The target is sirohydrochlorin cobaltochelatase from Brachymonas denitrificans.

Target sequence: MTEMDGALLVAHGSRDPAWSQPFEAVAQLLKAGRPGLAVELGFVEIQEPKCLAAGDALARQGCRHVLVIPMFLGAGHHVRVDMAKLLEQLSANWRGVEWRLAPAIGEMPAFHQAVAGVLNEALRTRLDV

Starting minibinder sequence: SVEEDLRELRRLVAKYLSSGNPKLQNAVFAALLYVALVEKDPSFANEKTAKYLKRKIKEAAKQ

A model of the two together, with the target as the first chain:
């Protein structure tokens, strides 16, 4: 059985804390929908906690199967390399934990549907001018 | 107002969604998340976040 007991959301950081509000909201919704799932949000740069520290927190909470979810529109070469390095570091630090990389959110069909919804609404309201 | 913010954010997202600029892509992604969240549940609305996202997209678009 490979059910995930932890989720590590990975996002870009910013100096302004207002940046992280949408990502924090997604984490809250995920926790609310799956009460037994541990959820941590980590940042690649600038903001704390950094990705490694957020992953460490999941391991310390007793997670054995963690899905790492890149909160990006796409996963180009540099993103893929950075995520591979993160998973390598986490695996080395926590040999009893399986870390699995999900596709970037922007590559998921469900996200594409949400994008289409936003665009349809923008087209409708733009024509009101 | 929340509705004015959503309208402007949708416009900015639609205008810049296909950009190859990484900073612009990141800002557009965050705005997409914000719009989707608030459209589902208005209690996620946050005036500071909306103002920041609008500014961030416009600044990144100027290069």
């Amino acid at each position: 059985m490979t059910e995930m007991d932890g989720a590590l959301l990975v996002a870009h950081g910013s100096r302004d804390p207002a940046w992280s509000q949408p990502f924090e909201a997604v984490a809250q919704l995920l926790k609310a929908g799956r009460p037994g799932l541990a959820v941590e949000l980590g940042f690649v740069e600038i903001q704390e906690p950094k990705c490694l520290a957020a992953g460490d927190a999941l391991a310390r909470q007793g997670c054995r199967h963690v899905l790492v979810i890149p909160m990006f529109l796409g996963a180009g070469h540099h993103v893929r390399v950075d995520m591979a390095k993160l998973l390598e570091q986490l695996s080395a630090n926590w040999r009893g934990v399986e870390w699995r990389l999900a596709p970037a959110i922007g590559e998921m069909p469900a996200f594409h549907q949400a994008v289409a919804g936003v665009l349809n609404e923008a087209l409708r309201t733009r024509l009101d001018v | 107002s929340v509705e004015e913010d959503l309208r402007e954010l949708r416009r900015l997202v639609a205008k810049y969604l296909s950009s190859g600029n990484p900073k612009l892509q990141n800002a557009v992604f965050a705005a997409l998340l914000y719009v989707a969240l608030v459209e589902k549940d208005p209690s996620f609305a946050n005036e500071k976040t909306a103002k920041y996202l609008k500014r961030k997209i416009k600044e990144a678009a100027k290069q």

All structures and binding effects here are predictions drawn from modelled interfaces, and none has been measured.

## Step 1: Glu39

Q: The binder's Glu39, on helix 2, grazes the target's Val118 and Glu121. Is predicted binding tighter or looser with arginine in its place?

A: Far looser. The variant cannot be placed on the target with confidence, so there are no contacts to explain why the charge reversal fails in this setting. The starting design stays.

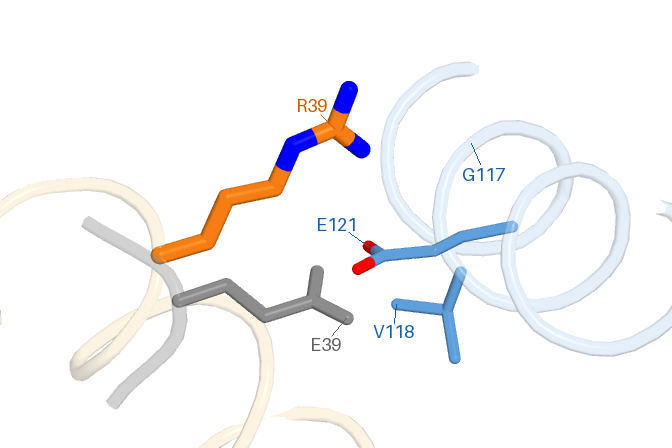
Arginine (orange) in place of binder Glu39 (gray), with target Gly117, Val118 and Glu121 in blue. Throughout, dashed lines are the polar contacts of just the one model drawn; a bond that most other predictions lack is treated as absent in the text.

## Step 2: Phe29

Q: Phe29, on binder helix 2, nestles among the target's Phe23, Met71, Phe72, Leu73, Ile105 and Phe111. Does alanine in its place make the binder stickier?

A: No, it is predicted to be much less sticky, and we keep phenylalanine. No reliable bound arrangement emerges. A methyl group probably leaves this hydrophobic pocket largely empty.

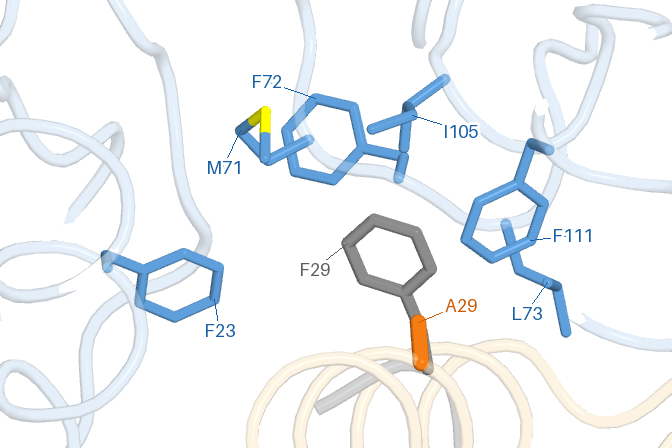
Alanine in place of binder Phe29, with target Phe23, Met71, Phe72, Leu73, Ile105 and Phe111.

## Step 3: Tyr34

Q: The binder's Tyr34, on helix 2, rests against target Pro22. Does phenylalanine in place of Tyr34 improve binding?

A: No, predicted binding is far worse, so tyrosine remains. The binder's position becomes uncertain. Only a hydroxyl has gone, and the contact with proline does not explain why that matters so much.

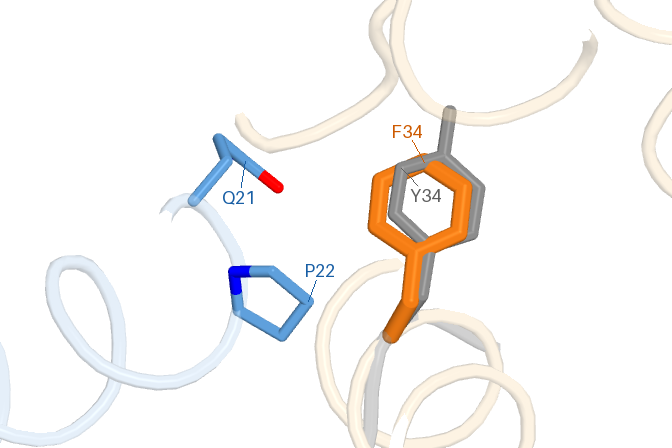
Phenylalanine in place of binder Tyr34, with target Gln21 and Pro22.

## Step 4: Glu39

Q: Return to binder Glu39 and its light touch on target Val118 and Glu121. In which direction does glutamine in its place push binding?

A: Downward, in the prediction, and we set it aside. Glutamine grazes the same pair. Elsewhere, binder Tyr34 and Thr49 gain packing against target Gln21 and Ala18, respectively, while binder Arg10 leaves target Val118 and Thr49 loses its hydrogen bond to Gln21. These indirect losses may outweigh the gains.

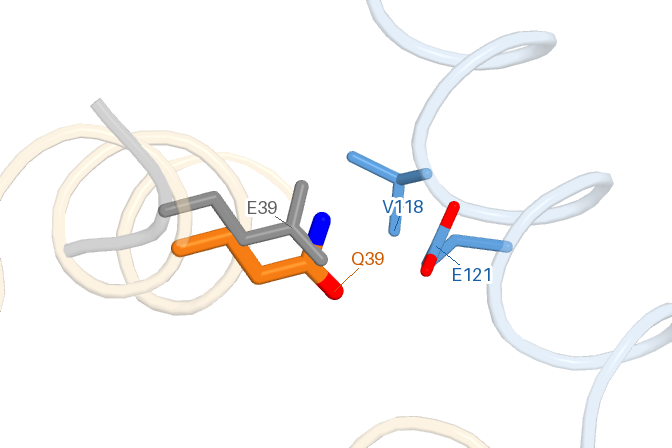
Glutamine in place of binder Glu39, with target Val118 and Glu121.

## Step 5: Arg7

Q: Arg7, on binder helix 1, just reaches target Thr125. With alanine in its place, how does affinity compare with that of the best design so far?

A: Computed affinity falls short, so arginine stays. Alanine makes no lasting contact, and binder Arg11 now lies near target Arg126. Repulsion between those positive charges may contribute.

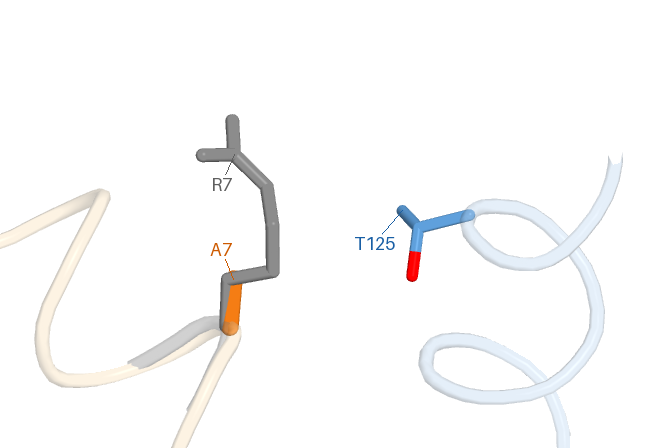
Alanine in place of binder Arg7, with target Thr125.

## Step 6: Gln25, Leu33 and Tyr52

Q: On binder helix 2, Gln25 brushes target Leu73, and Leu33 lies against target Pro22 and Phe23. On helix 3, Tyr52 hydrogen-bonds to target Ser14 and contacts Asp16, Ala18 and Trp19. Tighter or looser with asparagine in place of Gln25, alanine in place of Leu33 and phenylalanine in place of Tyr52?

A: Much looser, as modelled, and none is kept. No convincing complex emerges. Losing leucine's bulk or tyrosine's hydrogen bond could be responsible, but we cannot separate the three effects.

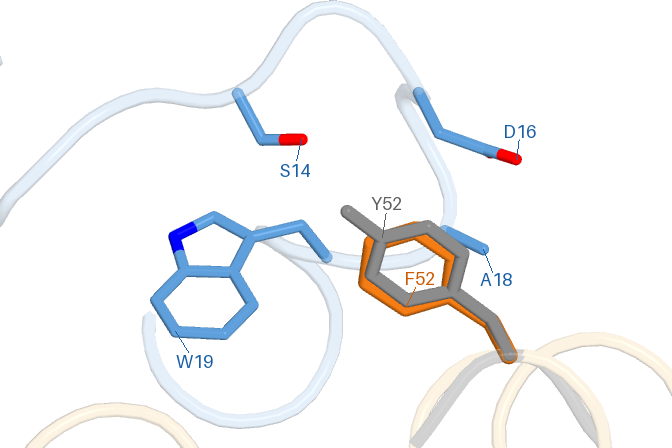
Phenylalanine in place of binder Tyr52, overlaid on the earlier design's pose, with target Ser14, Asp16, Ala18 and Trp19.

## Step 7: Ala36, Tyr52 and Leu53

Q: Ala36, on binder helix 2, has no consistent partner. On helix 3, Tyr52 meets target Ser14, Asp16, Ala18 and Trp19, and Leu53 leans on that same tryptophan. Is the binder stickier with isoleucine in place of Ala36, histidine in place of Tyr52 and phenylalanine in place of Leu53?

A: Yes, it is predicted to be stickier, and becomes the best design so far. Ile36 reaches target Phe111 and Ala114. His52 keeps tyrosine's packing partners but hydrogen-bonds to target Asp16 instead of Ser14. Phe53 spans target Trp19 and Pro22, while binder Thr49 leaves that proline. Fuller coverage of nonpolar surface probably helps, though no single substitution can claim the credit.

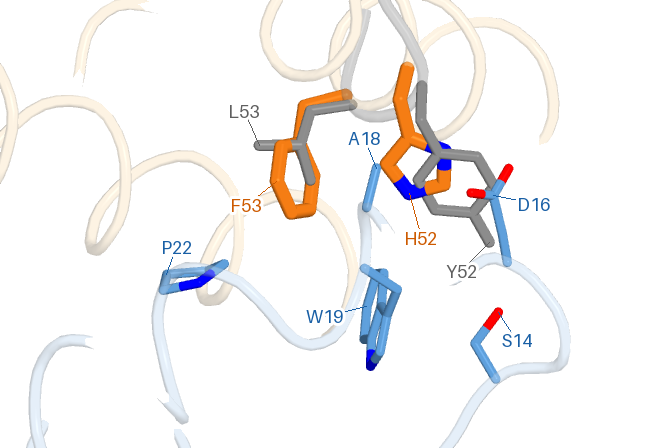
Histidine in place of binder Tyr52 and phenylalanine in place of Leu53, with target Ser14, Asp16, Ala18, Trp19 and Pro22.

## Step 8: His52

Q: Binder His52 now hydrogen-bonds to target Asp16 and sits against Ala18 and Trp19. Does lysine in its place give better binding?

A: No, it is expected to bind far worse, and histidine stays. The model finds no dependable placement. Lysine might seem a natural partner for aspartate, but a flexible chain may be unable to reproduce the ring's packing and hydrogen-bond geometry.

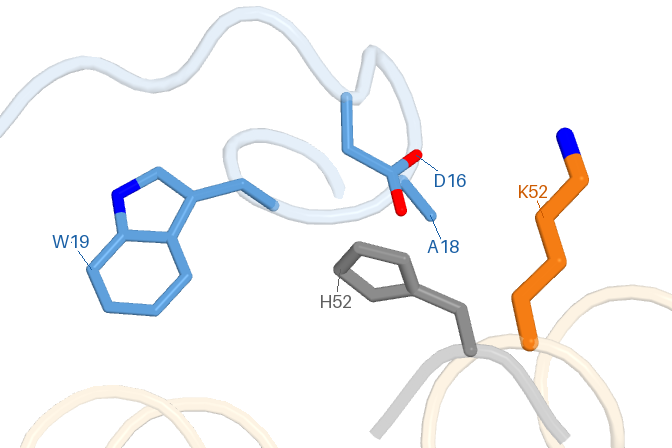
Lysine in place of binder His52, with target Asp16, Ala18 and Trp19.

## Step 9: Asn26

Q: Asn26, on binder helix 2, lightly touches target His12 and Trp19. Which way does methionine in its place push binding?

A: Predicted binding goes down, so we retain asparagine. Methionine does settle against His12, but closer contact need not be favorable. The site may prefer a small polar side chain.

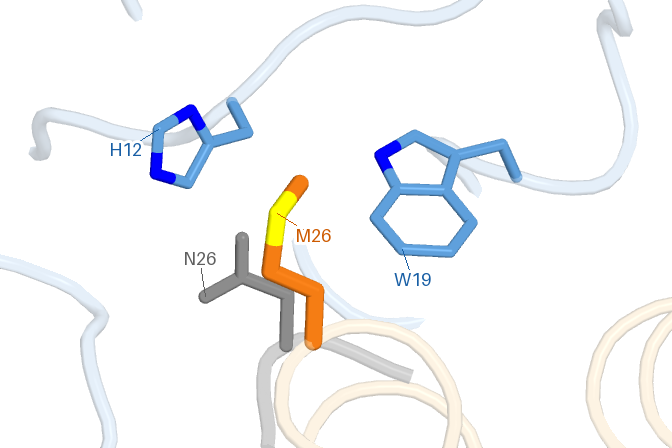
Methionine in place of binder Asn26, with target His12 and Trp19.

## Step 10: Phe53

Q: Binder Phe53 covers target Trp19 and Pro22. How does a variant with tyrosine in its place compare with the best design so far?

A: It falls far short in predicted affinity and is dropped. Its bound position is unresolved. One possibility is that the added hydroxyl lands where it lacks room or a hydrogen-bond partner.

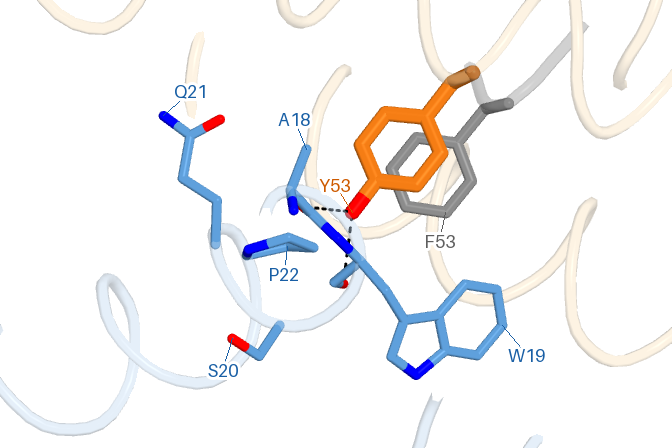
Tyrosine in place of binder Phe53, with target Ala18, Trp19, Ser20, Gln21 and Pro22.

## Step 11: Leu32

Q: Leu32, on binder helix 2, fits against target Phe111, Val115 and Val118. Tighter or looser with phenylalanine in its place?

A: Far looser, by prediction, so leucine remains. The variant has no trustworthy fit to inspect. Both residues are hydrophobic, which suggests the trouble lies in the ring's size or shape.

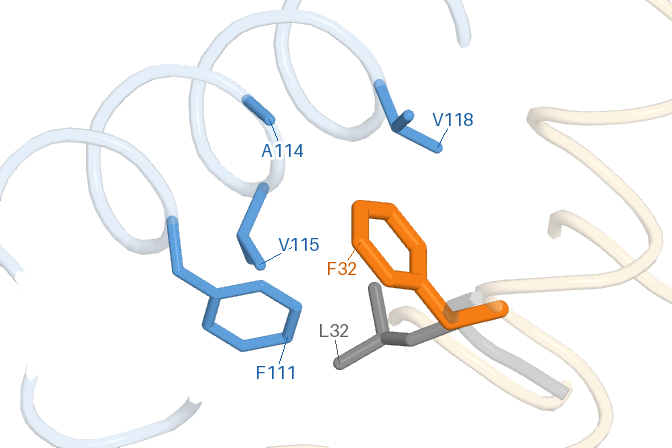
Phenylalanine in place of binder Leu32, with target Phe111, Ala114, Val115 and Val118.

## Step 12: Thr49

Q: Thr49, on binder helix 3, rests against target Gln21 and hydrogen-bonds to it. Does isoleucine in place of Thr49 make the binder stickier?

A: Yes, stickier in the model, and we carry it forward. Ile49 keeps the packing without the hydrogen bond. Such bonds can be worth little where water competes for them, so extra nonpolar surface may more than repay the loss.

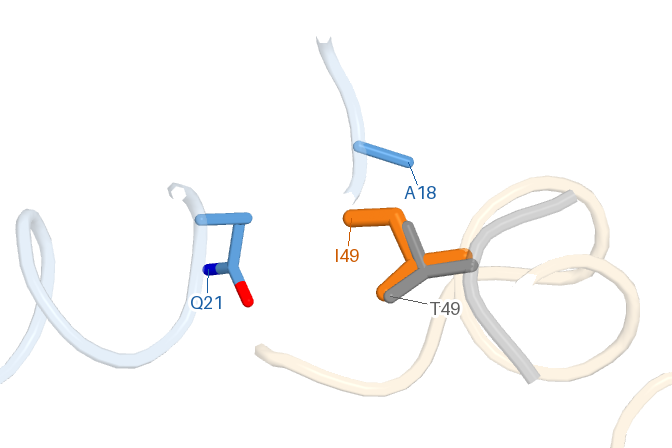
Isoleucine in place of binder Thr49, with target Ala18 and Gln21.

## Step 13: Glu39

Q: In the best design so far, Glu39 only skims target Glu121. Does arginine in its place make this binder bind better?

A: Yes, predicted binding goes up, and arginine is adopted. It lies against target Gly117 and Val118, and removing a negative charge near Glu121 may also help. The same substitution fares very badly in step 1, so its effect appears to depend on the substitutions accepted since, perhaps Ile36, one turn away on the binder helix.

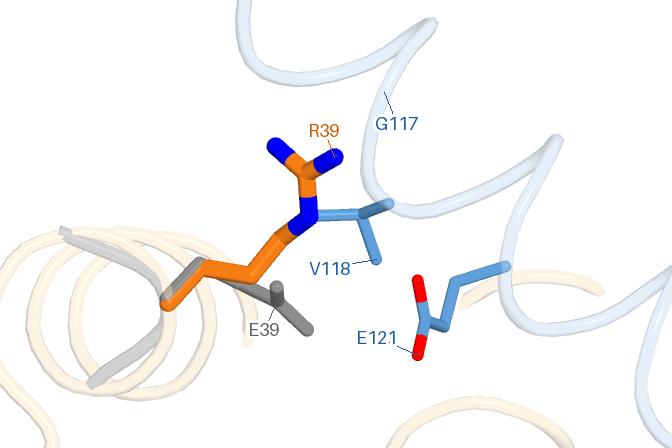
Arginine in place of binder Glu39, with target Gly117, Val118 and Glu121.

## Step 14: Arg11, Phe29 and Leu32

Q: Arg11, on binder helix 1, grazes target Arg126. Binder Phe29 fills the pocket around target Phe23 and Phe72, and binder Leu32 meets target Phe111, Val115 and Val118. Where does binding go with aspartate in place of Arg11, leucine in place of Phe29 and phenylalanine in place of Leu32?

A: Steeply downward, as computed, and all three are discarded. The complex is too uncertain to read. Phe32 alone is damaging in step 11 and could suffice here, so we learn little about the other two.

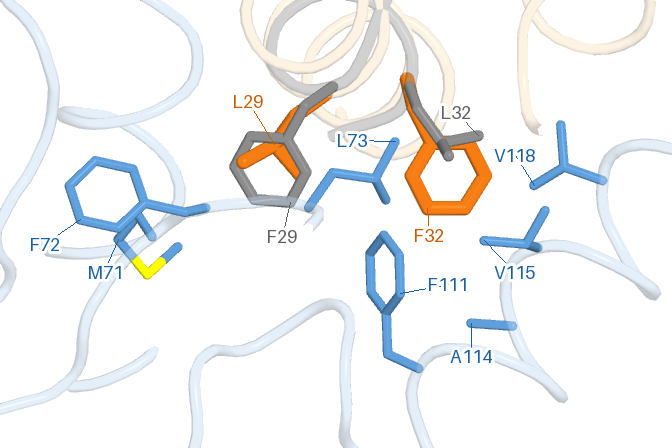
Leucine in place of binder Phe29 and phenylalanine in place of Leu32, with target residues including Met71, Phe72, Phe111 and Val115.

## Step 15: Val13

Q: Val13, on binder helix 1, makes no regular contact with the target. How does alanine in its place compare with the best design so far?

A: Predicted affinity is closely matched, and valine stays. Alanine also lacks a steady partner. Binder Ile36 gains target Val115, and binder His52 recovers a lapsed hydrogen bond to target Asp16. Meanwhile binder Arg10 and Leu17 lose packing against target Glu121 and Leu119, respectively, and binder Lys56 loses a salt bridge to Asp16. These shifts may cancel or simply matter little.

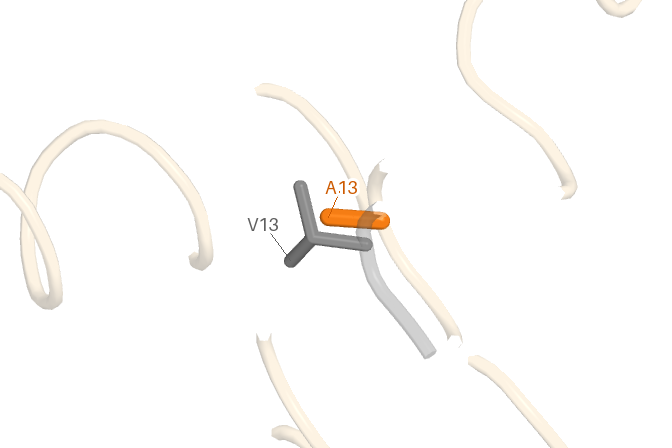
Alanine in place of binder Val13, with no target residue near enough to draw.

## Step 16: Lys56

Q: Lys56, on binder helix 3, forms a salt bridge with target Asp16 and lies against Trp19. Tighter or looser with glutamine in its place?

A: Looser, the prediction says, so we keep lysine. Glutamine only brushes target Ser14 and Trp19. Binder His52 and Arg55 pick up a hydrogen bond and a salt bridge to Asp16, but apparently cannot make up for lysine's packing or charge.

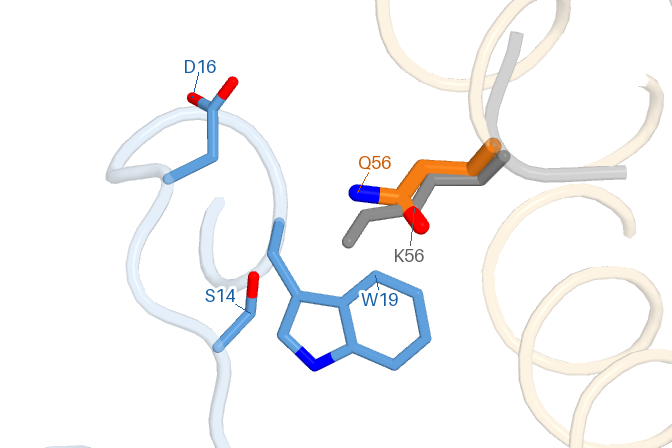
Glutamine in place of binder Lys56, with target Ser14, Asp16 and Trp19.

## Step 17: Val35

Q: Val35, on binder helix 2, presses against target Val118. Does leucine in place of Val35 make the binder stickier?

A: Yes, it is computed to be stickier, and leucine is kept. It meets the same Val118. Binder His52 regains its hydrogen bond to target Asp16, while binder Lys56 loses its salt bridge, and binder Leu17 and Leu37 ease off target Leu119 and Val26. These contacts do not clearly explain the gain; leucine's longer reach or greater preference for helices might.

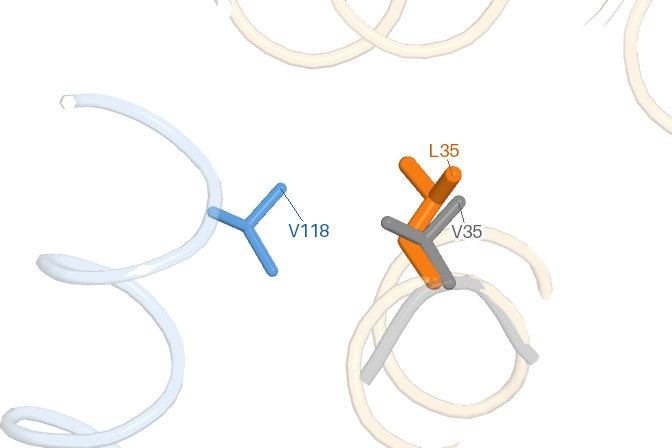
Leucine in place of binder Val35, with target Val118.

## Step 18: Ile36

Q: Binder Ile36 sits against target Phe111 and Ala114. Does tyrosine in its place improve binding?

A: No, modelled binding is far worse, and isoleucine stays. Tyrosine retains Ala114 but loses Phe111. Its long, polar-tipped ring probably cannot tuck in as the compact branched chain does.

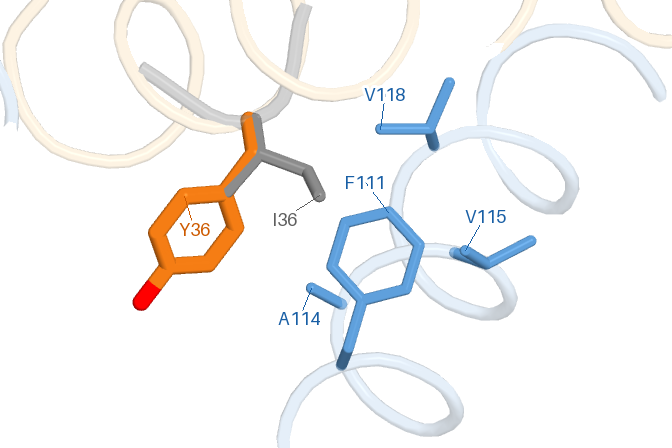
Tyrosine in place of binder Ile36, with target Phe111, Ala114, Val115 and Val118.

## Step 19: Leu17

Q: Leu17, in a binder loop, makes glancing contact with target Leu73 and Leu119. In which direction does isoleucine in its place push binding?

A: Nowhere much: predicted binding stays put, and we keep leucine. Isoleucine grazes target Val115 and Leu119, while binder Arg39 adds packing against target Glu121. Exchanging one light hydrophobic contact for another seems to matter little.

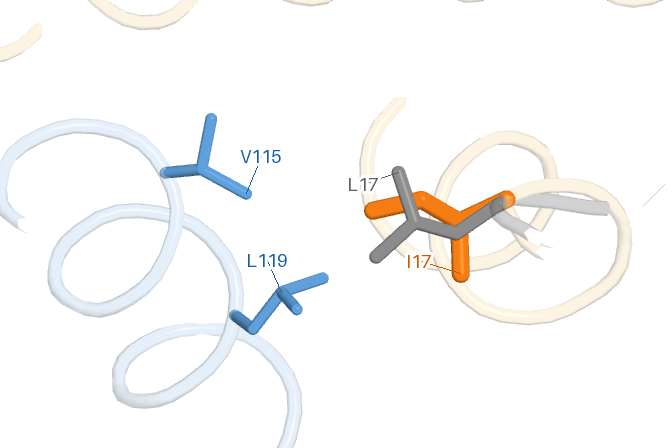
Isoleucine in place of binder Leu17, with target Val115 and Leu119.

## What the predictions favor

The best design overall carries Leu35, Ile36, Arg39, Ile49, His52 and Phe53. It is predicted to bind far better than the starting design, and its interface is modelled with confidence.

Final sequence: SVEEDLRELRRLVAKYLSSGNPKLQNAVFAALLYLILVRKDPSFANEKIAKHFKRKIKEAAKQ

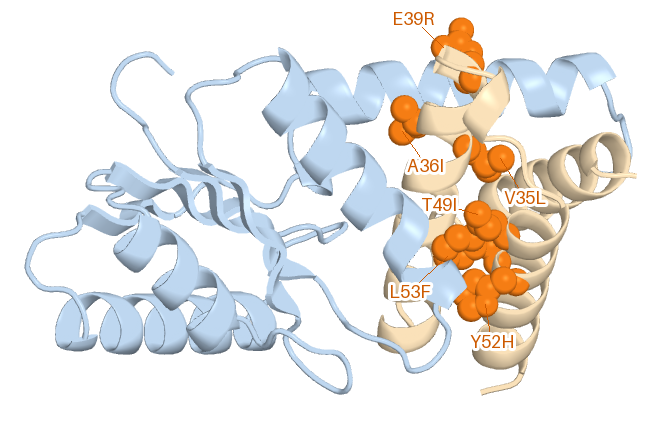
The final complex, with the target in pale blue, the binder in pale orange and side chains that differ from the start as orange spheres.

The predictions favor a closely fitted hydrophobic face on binder helix 2. Phe29 fills the pocket lined by target Phe23, Met71, Phe72, Leu73, Ile105 and Phe111. Aliphatic side chains at binder positions 32, 35 and 36 suit the target helix bearing Phe111 and Val118, while binder Leu33 and Tyr34 cover target Pro22. At the ends of this face, asparagine is preferred to methionine at 26, and arginine helps at 39, though only in the later design.

On binder helix 3, they favor nonpolar isoleucine at 49 against target Gln21, and phenylalanine at 53 over target Trp19 and Pro22. Near target Asp16 and Trp19, they favor a hydrogen-bonding histidine ring at binder position 52 and a long, positive lysine at 56.

The binder changes they discourage are alanine at 7 or 29, aromatic bulk at 32 or 36, lysine at 52, and either removing the hydroxyl at 34 or adding one at 53. In these models, the target rewards added hydrophobic surface only where the shape suits it.